Designing a minibinder for a YaeQ family protein from Neiella

The starting design is a 92-residue minibinder with three helices and three strands. It meets its target, a YaeQ family protein from Neiella, through its second and third helices, its strands and nearby loops. All structures and binding outcomes here are computed predictions, not measurements.

Target sequence: MALKATILKANLSIADMDRHHYQDYQLTIAQHPSETDRRVMLRLLAFAVLADDNLQFCKGLSTDDEPDLWQLHDNGTIEQWVELGTPDPKRLKKACHKAQQVHLFCYGDNAVTVWYSQHQQAVESLKNLTILQIHDDELDALTQLVKRSMNLSLTQQEGQWMITDQESTTTVELLVRQHSH

Starting binder sequence: QLIAGWTEAELEELARLAQEDPEAANEMMRRKAMELRKQNPNAKNMQFYVEPGHAWMAHPDQQDMYLFIENGQYQVVSDDELMRLMDEASAQ

On the binder's second helix, N26, R30 and K38 reach target E66, W70 and D74, respectively. The strands lay the binder's aromatic Y49, W56 and Y66 across a surface that includes target A5, I7 and T28. On the third helix, binder M83 and M86 cover target I7, while binder D79 and D87 form salt bridges with target K9 and R148. Each trial mutates the incumbent, meaning the best binder so far, and is judged against it.

Would H54Y disrupt binding to the target? No, it is predicted to enhance binding. The histidine, on the binder's second strand, rests against target K4. Tyrosine keeps that contact and adds a hydrogen bond to the backbone of target A5, plausibly because its hydroxyl reaches farther. Elsewhere, binder Q47 settles against target T28, while binder N45 loses target D53 and binder W56 loses target I29. H54Y is carried forward.

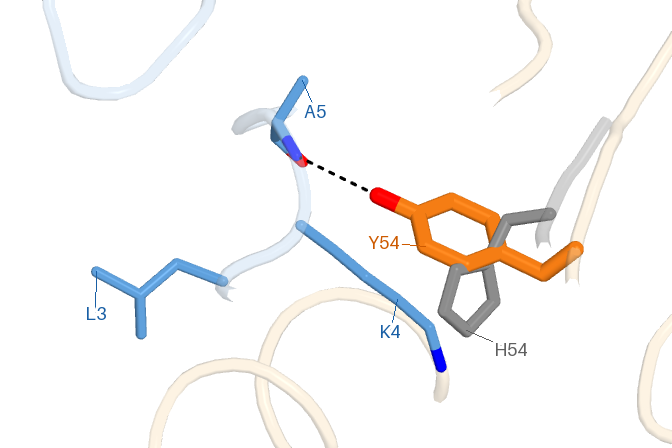
H54Y is shown with the old side chain in gray, the new one in orange, and target L3, K4 and A5 in blue. These views use one predicted model apiece and draw its polar contacts as dashes; the description keeps to bonds found in a majority of the models.

Is R30Y beneficial, detrimental or neutral? Strongly detrimental, by prediction. In the incumbent, this second-helix arginine lies against target W70 and L72. With tyrosine, the binder cannot be placed reliably on the target, so there are no new contacts to examine. A rigid ring may be a poor substitute for a long, flexible, positively charged side chain here. R30 stays.

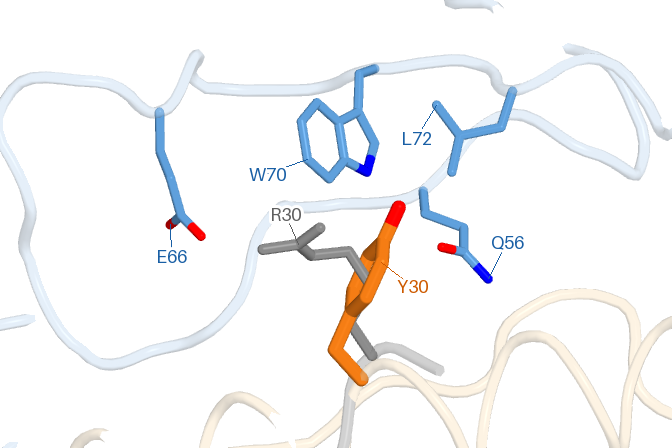
R30Y is shown with target Q56, E66, W70 and L72.

Is D87S likely to hurt the interaction with the target? Yes, it is expected to hurt it badly. The aspartate on the binder's third helix pairs with target R148, and the serine variant has no dependable modelled complex. Serine is shorter and uncharged, which points to the loss of the salt bridge as a likely cause. The mutation is dropped.

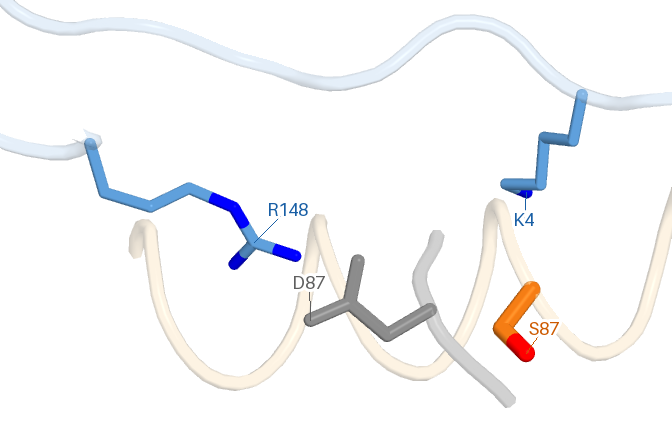
D87S is shown with target K4 and R148.

Would L85F disrupt binding? No, predicted binding looks undisturbed. The leucine, on the third helix, only grazes target K4, and phenylalanine makes no lasting contact with the target. Extra hydrophobic surface presumably offers little when it has nothing to cover. The incumbent keeps L85.

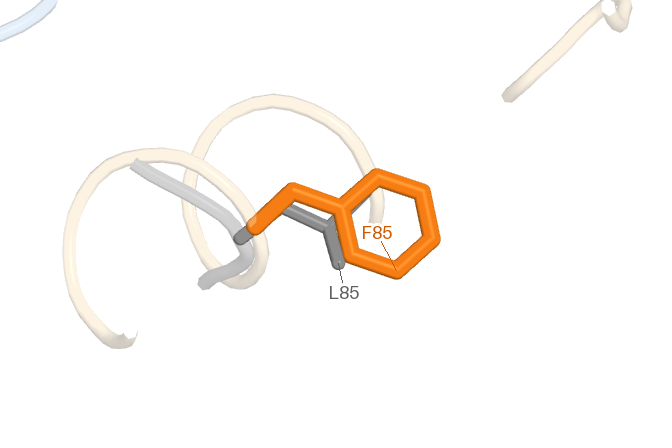
L85F is shown, with no target residue near enough to draw.

Which describes D87T: beneficial, detrimental or neutral? Detrimental, and by a wide predicted margin. The aspartate that pairs with target R148 is again removed, and again no trustworthy binding arrangement emerges. Threonine and serine both offer a hydroxyl but no charge, so their shared result suggests that a small polar group cannot stand in for the carboxylate. D87 remains.

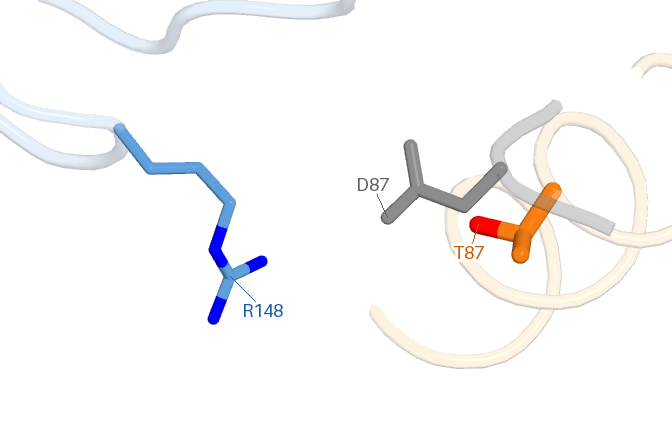
D87T is shown with target R148.

Is N26Y likely to harm the interaction? Yes, the modelled interaction is worse. The asparagine on the second helix hydrogen-bonds to target E66, and tyrosine both bonds to that residue and leans against it. However, binder Q47 loses its contact with target T28, and binder S90 loses its hydrogen bond to the backbone of target K4. Fitting the larger ring may shift the binder, trading a local gain for losses elsewhere. N26 is retained.

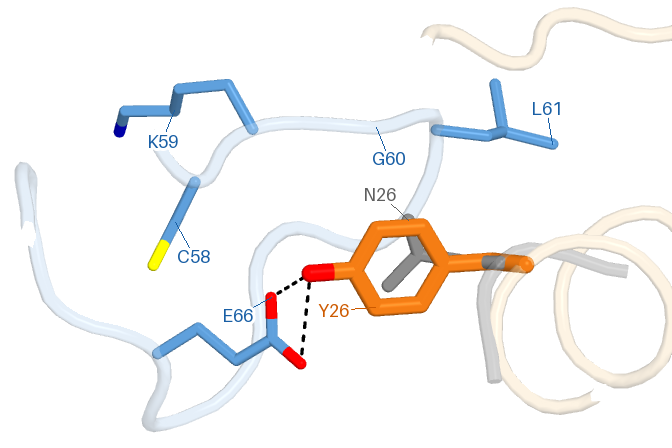
N26Y is shown with target C58, K59, G60, L61 and E66.

Would Y54G disrupt binding to the target? Yes, binding is predicted to weaken. Glycine gives up the tyrosine's contact with target K4 and its bond to the backbone of target A5, and merely brushes target L3. Binder E51 picks up contact with target L3 and bonds to the backbone of target K4 and A5, but binder A89 and S90 both let go of target K4. The substitute contacts apparently do not make up for the ring, and glycine may also loosen the strand. Y54 stays.

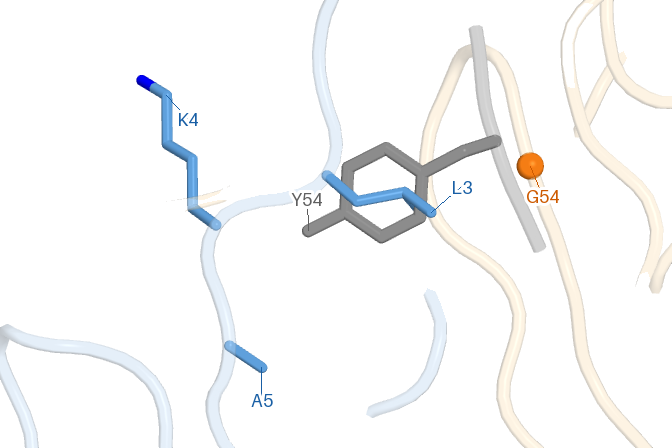
Y54G is shown with target L3, K4 and A5.

Does V50W count as beneficial, detrimental or neutral? Detrimental, according to the prediction. The valine on the first strand sits against target L61, whereas tryptophan lies against target K59. Binder R37 gains a hydrogen bond to the backbone of target D53, but binder Y54, A89 and S90 all lose contacts with target K4. The bulky indole seems to disturb the fit well beyond its own site. The incumbent is unchanged.

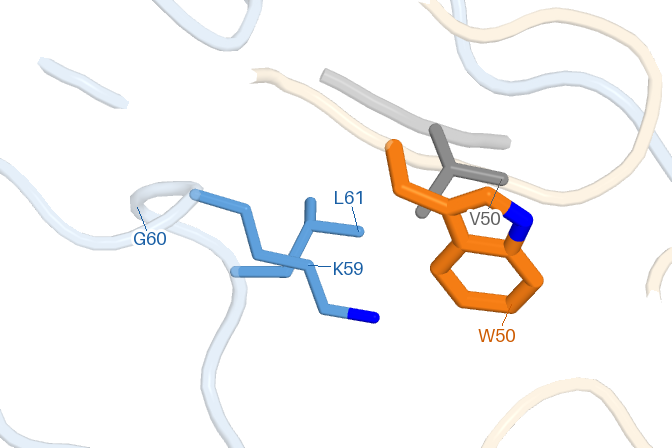
V50W is shown with target K59, G60 and L61.

Is A89G likely to hurt the interaction? No, it is actually predicted to help. The alanine, late in the third helix, touches target K4, while glycine only skims target A2. Meanwhile, binder M86 gains contact with target A5. Removing the methyl group may let the helix seat more closely, enough to offset glycine's usual cost in a helix. A89G joins H54Y in the incumbent.

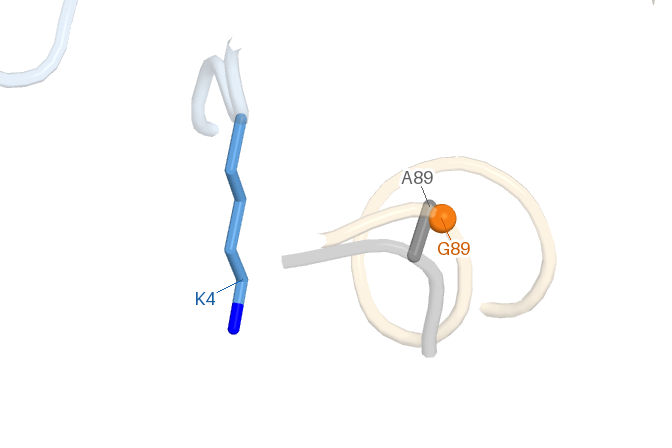
A89G is shown with target K4.

Would R30M+K44R disrupt binding? Yes, computed binding suffers. On the second helix, methionine lies against target W70 and L72 but cannot form the salt bridge that binder R30 now makes with target E66. At loop position 44, arginine keeps the lysine's contact with target D53 and adds a salt bridge to it. Binder M34 and M83 also gain contacts with target D74 and R148, respectively. Losing the charge at position 30 is a plausible cause, consistent with R30Y, but this trial does not separate the mutations. Neither is kept.

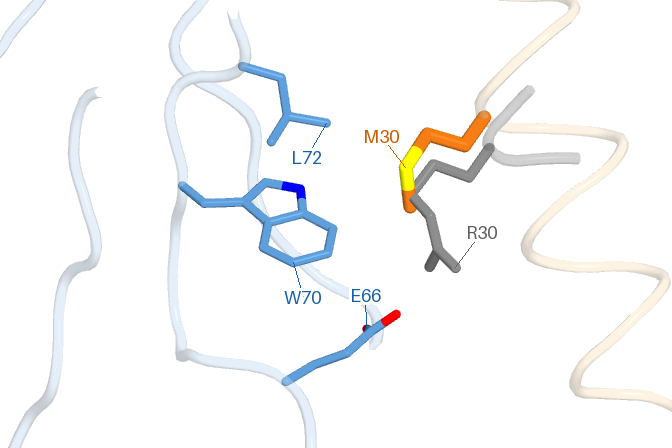
R30M is shown with target E66, W70 and L72.

Is A18V beneficial, detrimental or neutral? Beneficial, in the prediction. This position lies on the first helix, where neither alanine nor valine holds a steady contact with the target. The contacts therefore do not explain the gain, although an effect on the binder's own packing is conceivable. A18V is carried forward.

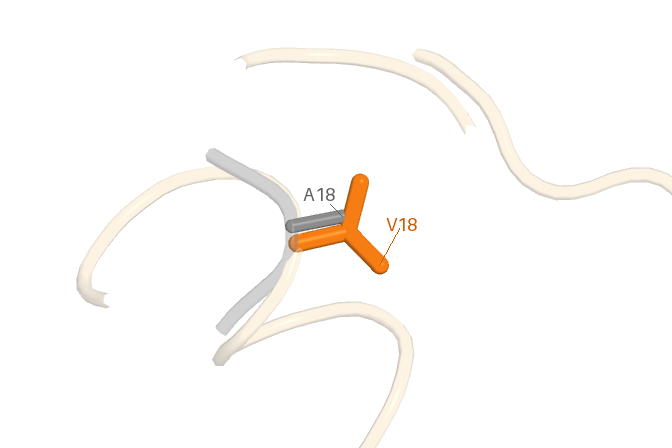
A18V is shown, with no target residue close enough to appear.

Is E12Q likely to hurt the interaction with the target? No, the interaction is expected to stay about the same. Neither the glutamate nor the glutamine engages the target from this spot on the first helix. The mutation removes a charge while preserving size, and that charge seems to matter little. The incumbent keeps E12.

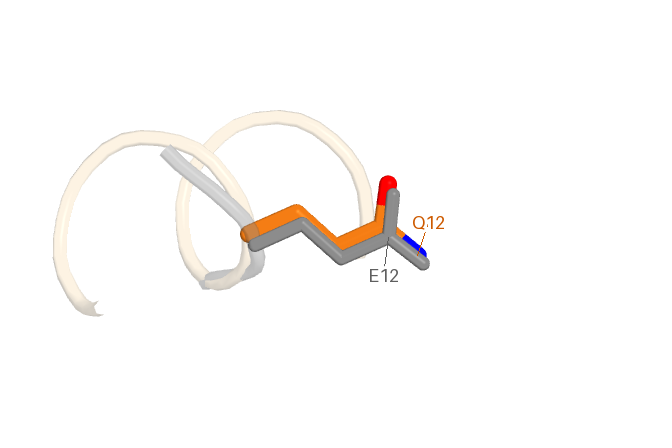
E12Q is shown, with no target residue within drawing range.

Would Q63N disrupt binding? No, modelled binding looks much as before. The glutamine, in a binder loop, hydrogen-bonds to target Q26, which the shorter asparagine hardly reaches. That bond appears to be worth little, perhaps because water can satisfy the same polar groups. With nothing gained, Q63 stays.

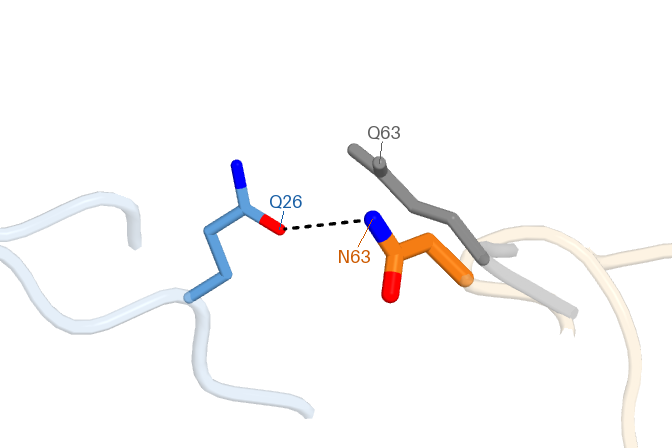
Q63N is shown with target Q26.

Which describes A58E+A91S: beneficial, detrimental or neutral? Beneficial, as computed. Binder A58, on the second strand, has no regular partner on the target. Glutamate reaches target T28, lies against it and hydrogen-bonds to its side chain and backbone. Binder Q47 also gains a bond to the backbone of target F57. Position 91, on the third helix, makes no stable contact as either alanine or serine. The contacts make A58E the more obvious candidate, but neither mutation is tried alone, so the credit belongs to the pair. Both enter the incumbent.

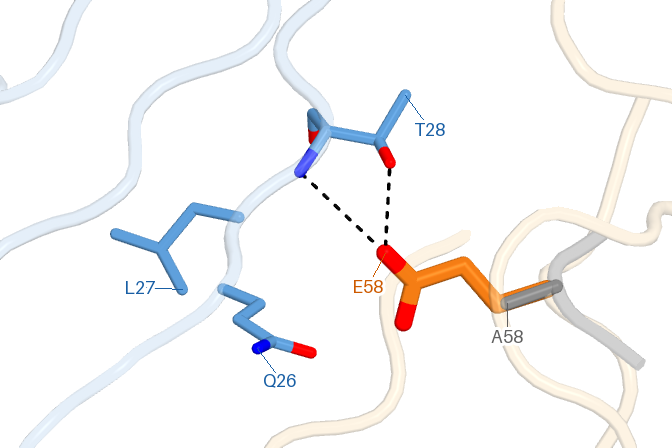
A58E is shown with target Q26, L27 and T28.

Is R37Y+M86D likely to hurt the interaction? Yes, the predicted damage is large. Binder R37, on the second helix, forms a salt bridge with target D74 and hydrogen-bonds to target N54 and the backbone of target L72. Tyrosine loses those bonds, bonding instead to target D53 and resting against target D53 and N54. On the third helix, binder M86 covers target K4, A5 and I7. Of these, aspartate retains only I7, adding a bond to its backbone and a salt bridge with target R148. Elsewhere, binder W56 gains contact with target I29 and binder Y66 bonds to target K9, but binder Y54 loses its bond to the backbone of target A5. The new contacts apparently cannot replace the arginine's polar network and the methionine's nonpolar cover, though either mutation could account for most of the loss. Both are discarded.

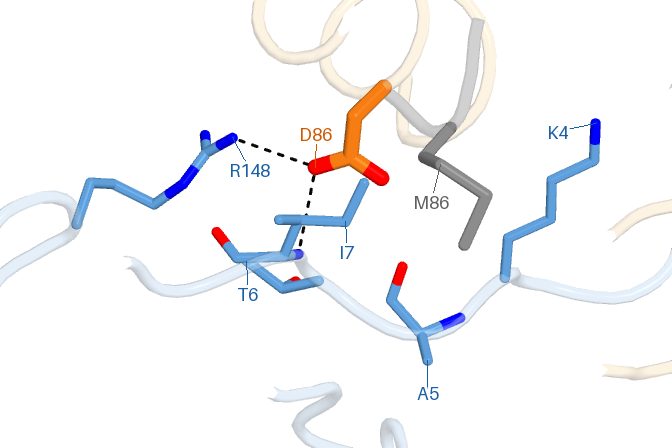
M86D is shown with target K4, A5, T6, I7 and R148.

The best design overall carries A18V+H54Y+A58E+A89G+A91S. It is predicted to bind far better than the starting design, and its interface is modelled with confidence.

Final binder sequence: QLIAGWTEAELEELARLVQEDPEAANEMMRRKAMELRKQNPNAKNMQFYVEPGYAWMEHPDQQDMYLFIENGQYQVVSDDELMRLMDEGSSQ

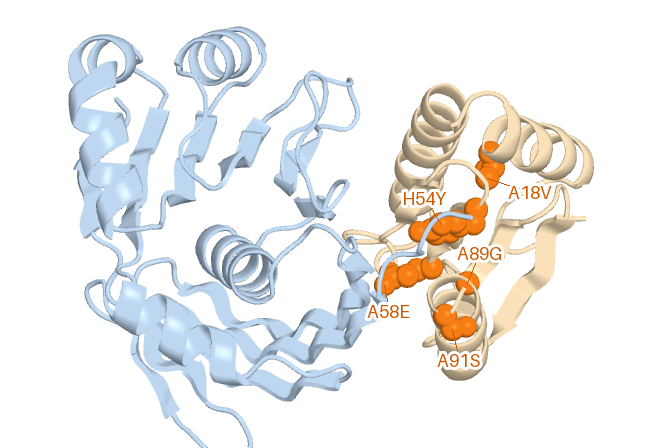
The final complex is shown with the target in pale blue, the binder in pale orange and the side chains that differ from the start as orange spheres.

Against this target, the predictions favor a binder that matches charge on both contacting helices. The second helix wants long, positive side chains: binder R30 pairs with target E66 while lying across target W70 and L72, and binder R37 pairs with target D74. The third helix wants a carboxylate at binder position 87 for target R148, beside nonpolar L82, M83 and M86, which gather around target I7. The evidence is clearest for binder R30 and D87, since R37 and M86 are only changed together, and L82 and M83 are untested.

On the strands, the predictions favor tyrosine at binder position 54, where it reaches target K4 and the backbone of A5. The best design also surrounds target T28 with binder W56, Y66 and the newly introduced E58. Glycine is preferred to alanine at binder position 89, and valine to alanine at position 18, the latter for reasons the contacts do not reveal.

The predictions disfavor removing the charge at binder position 30 or 87, stripping the side chain from 54, combining R37Y with M86D, and placing large aromatic rings at 26 or 50. The mutations tried at binder positions 12, 63 and 85 make little difference. A new contact is not enough by itself to improve predicted binding, and has to be weighed against what the rest of the interface gives up.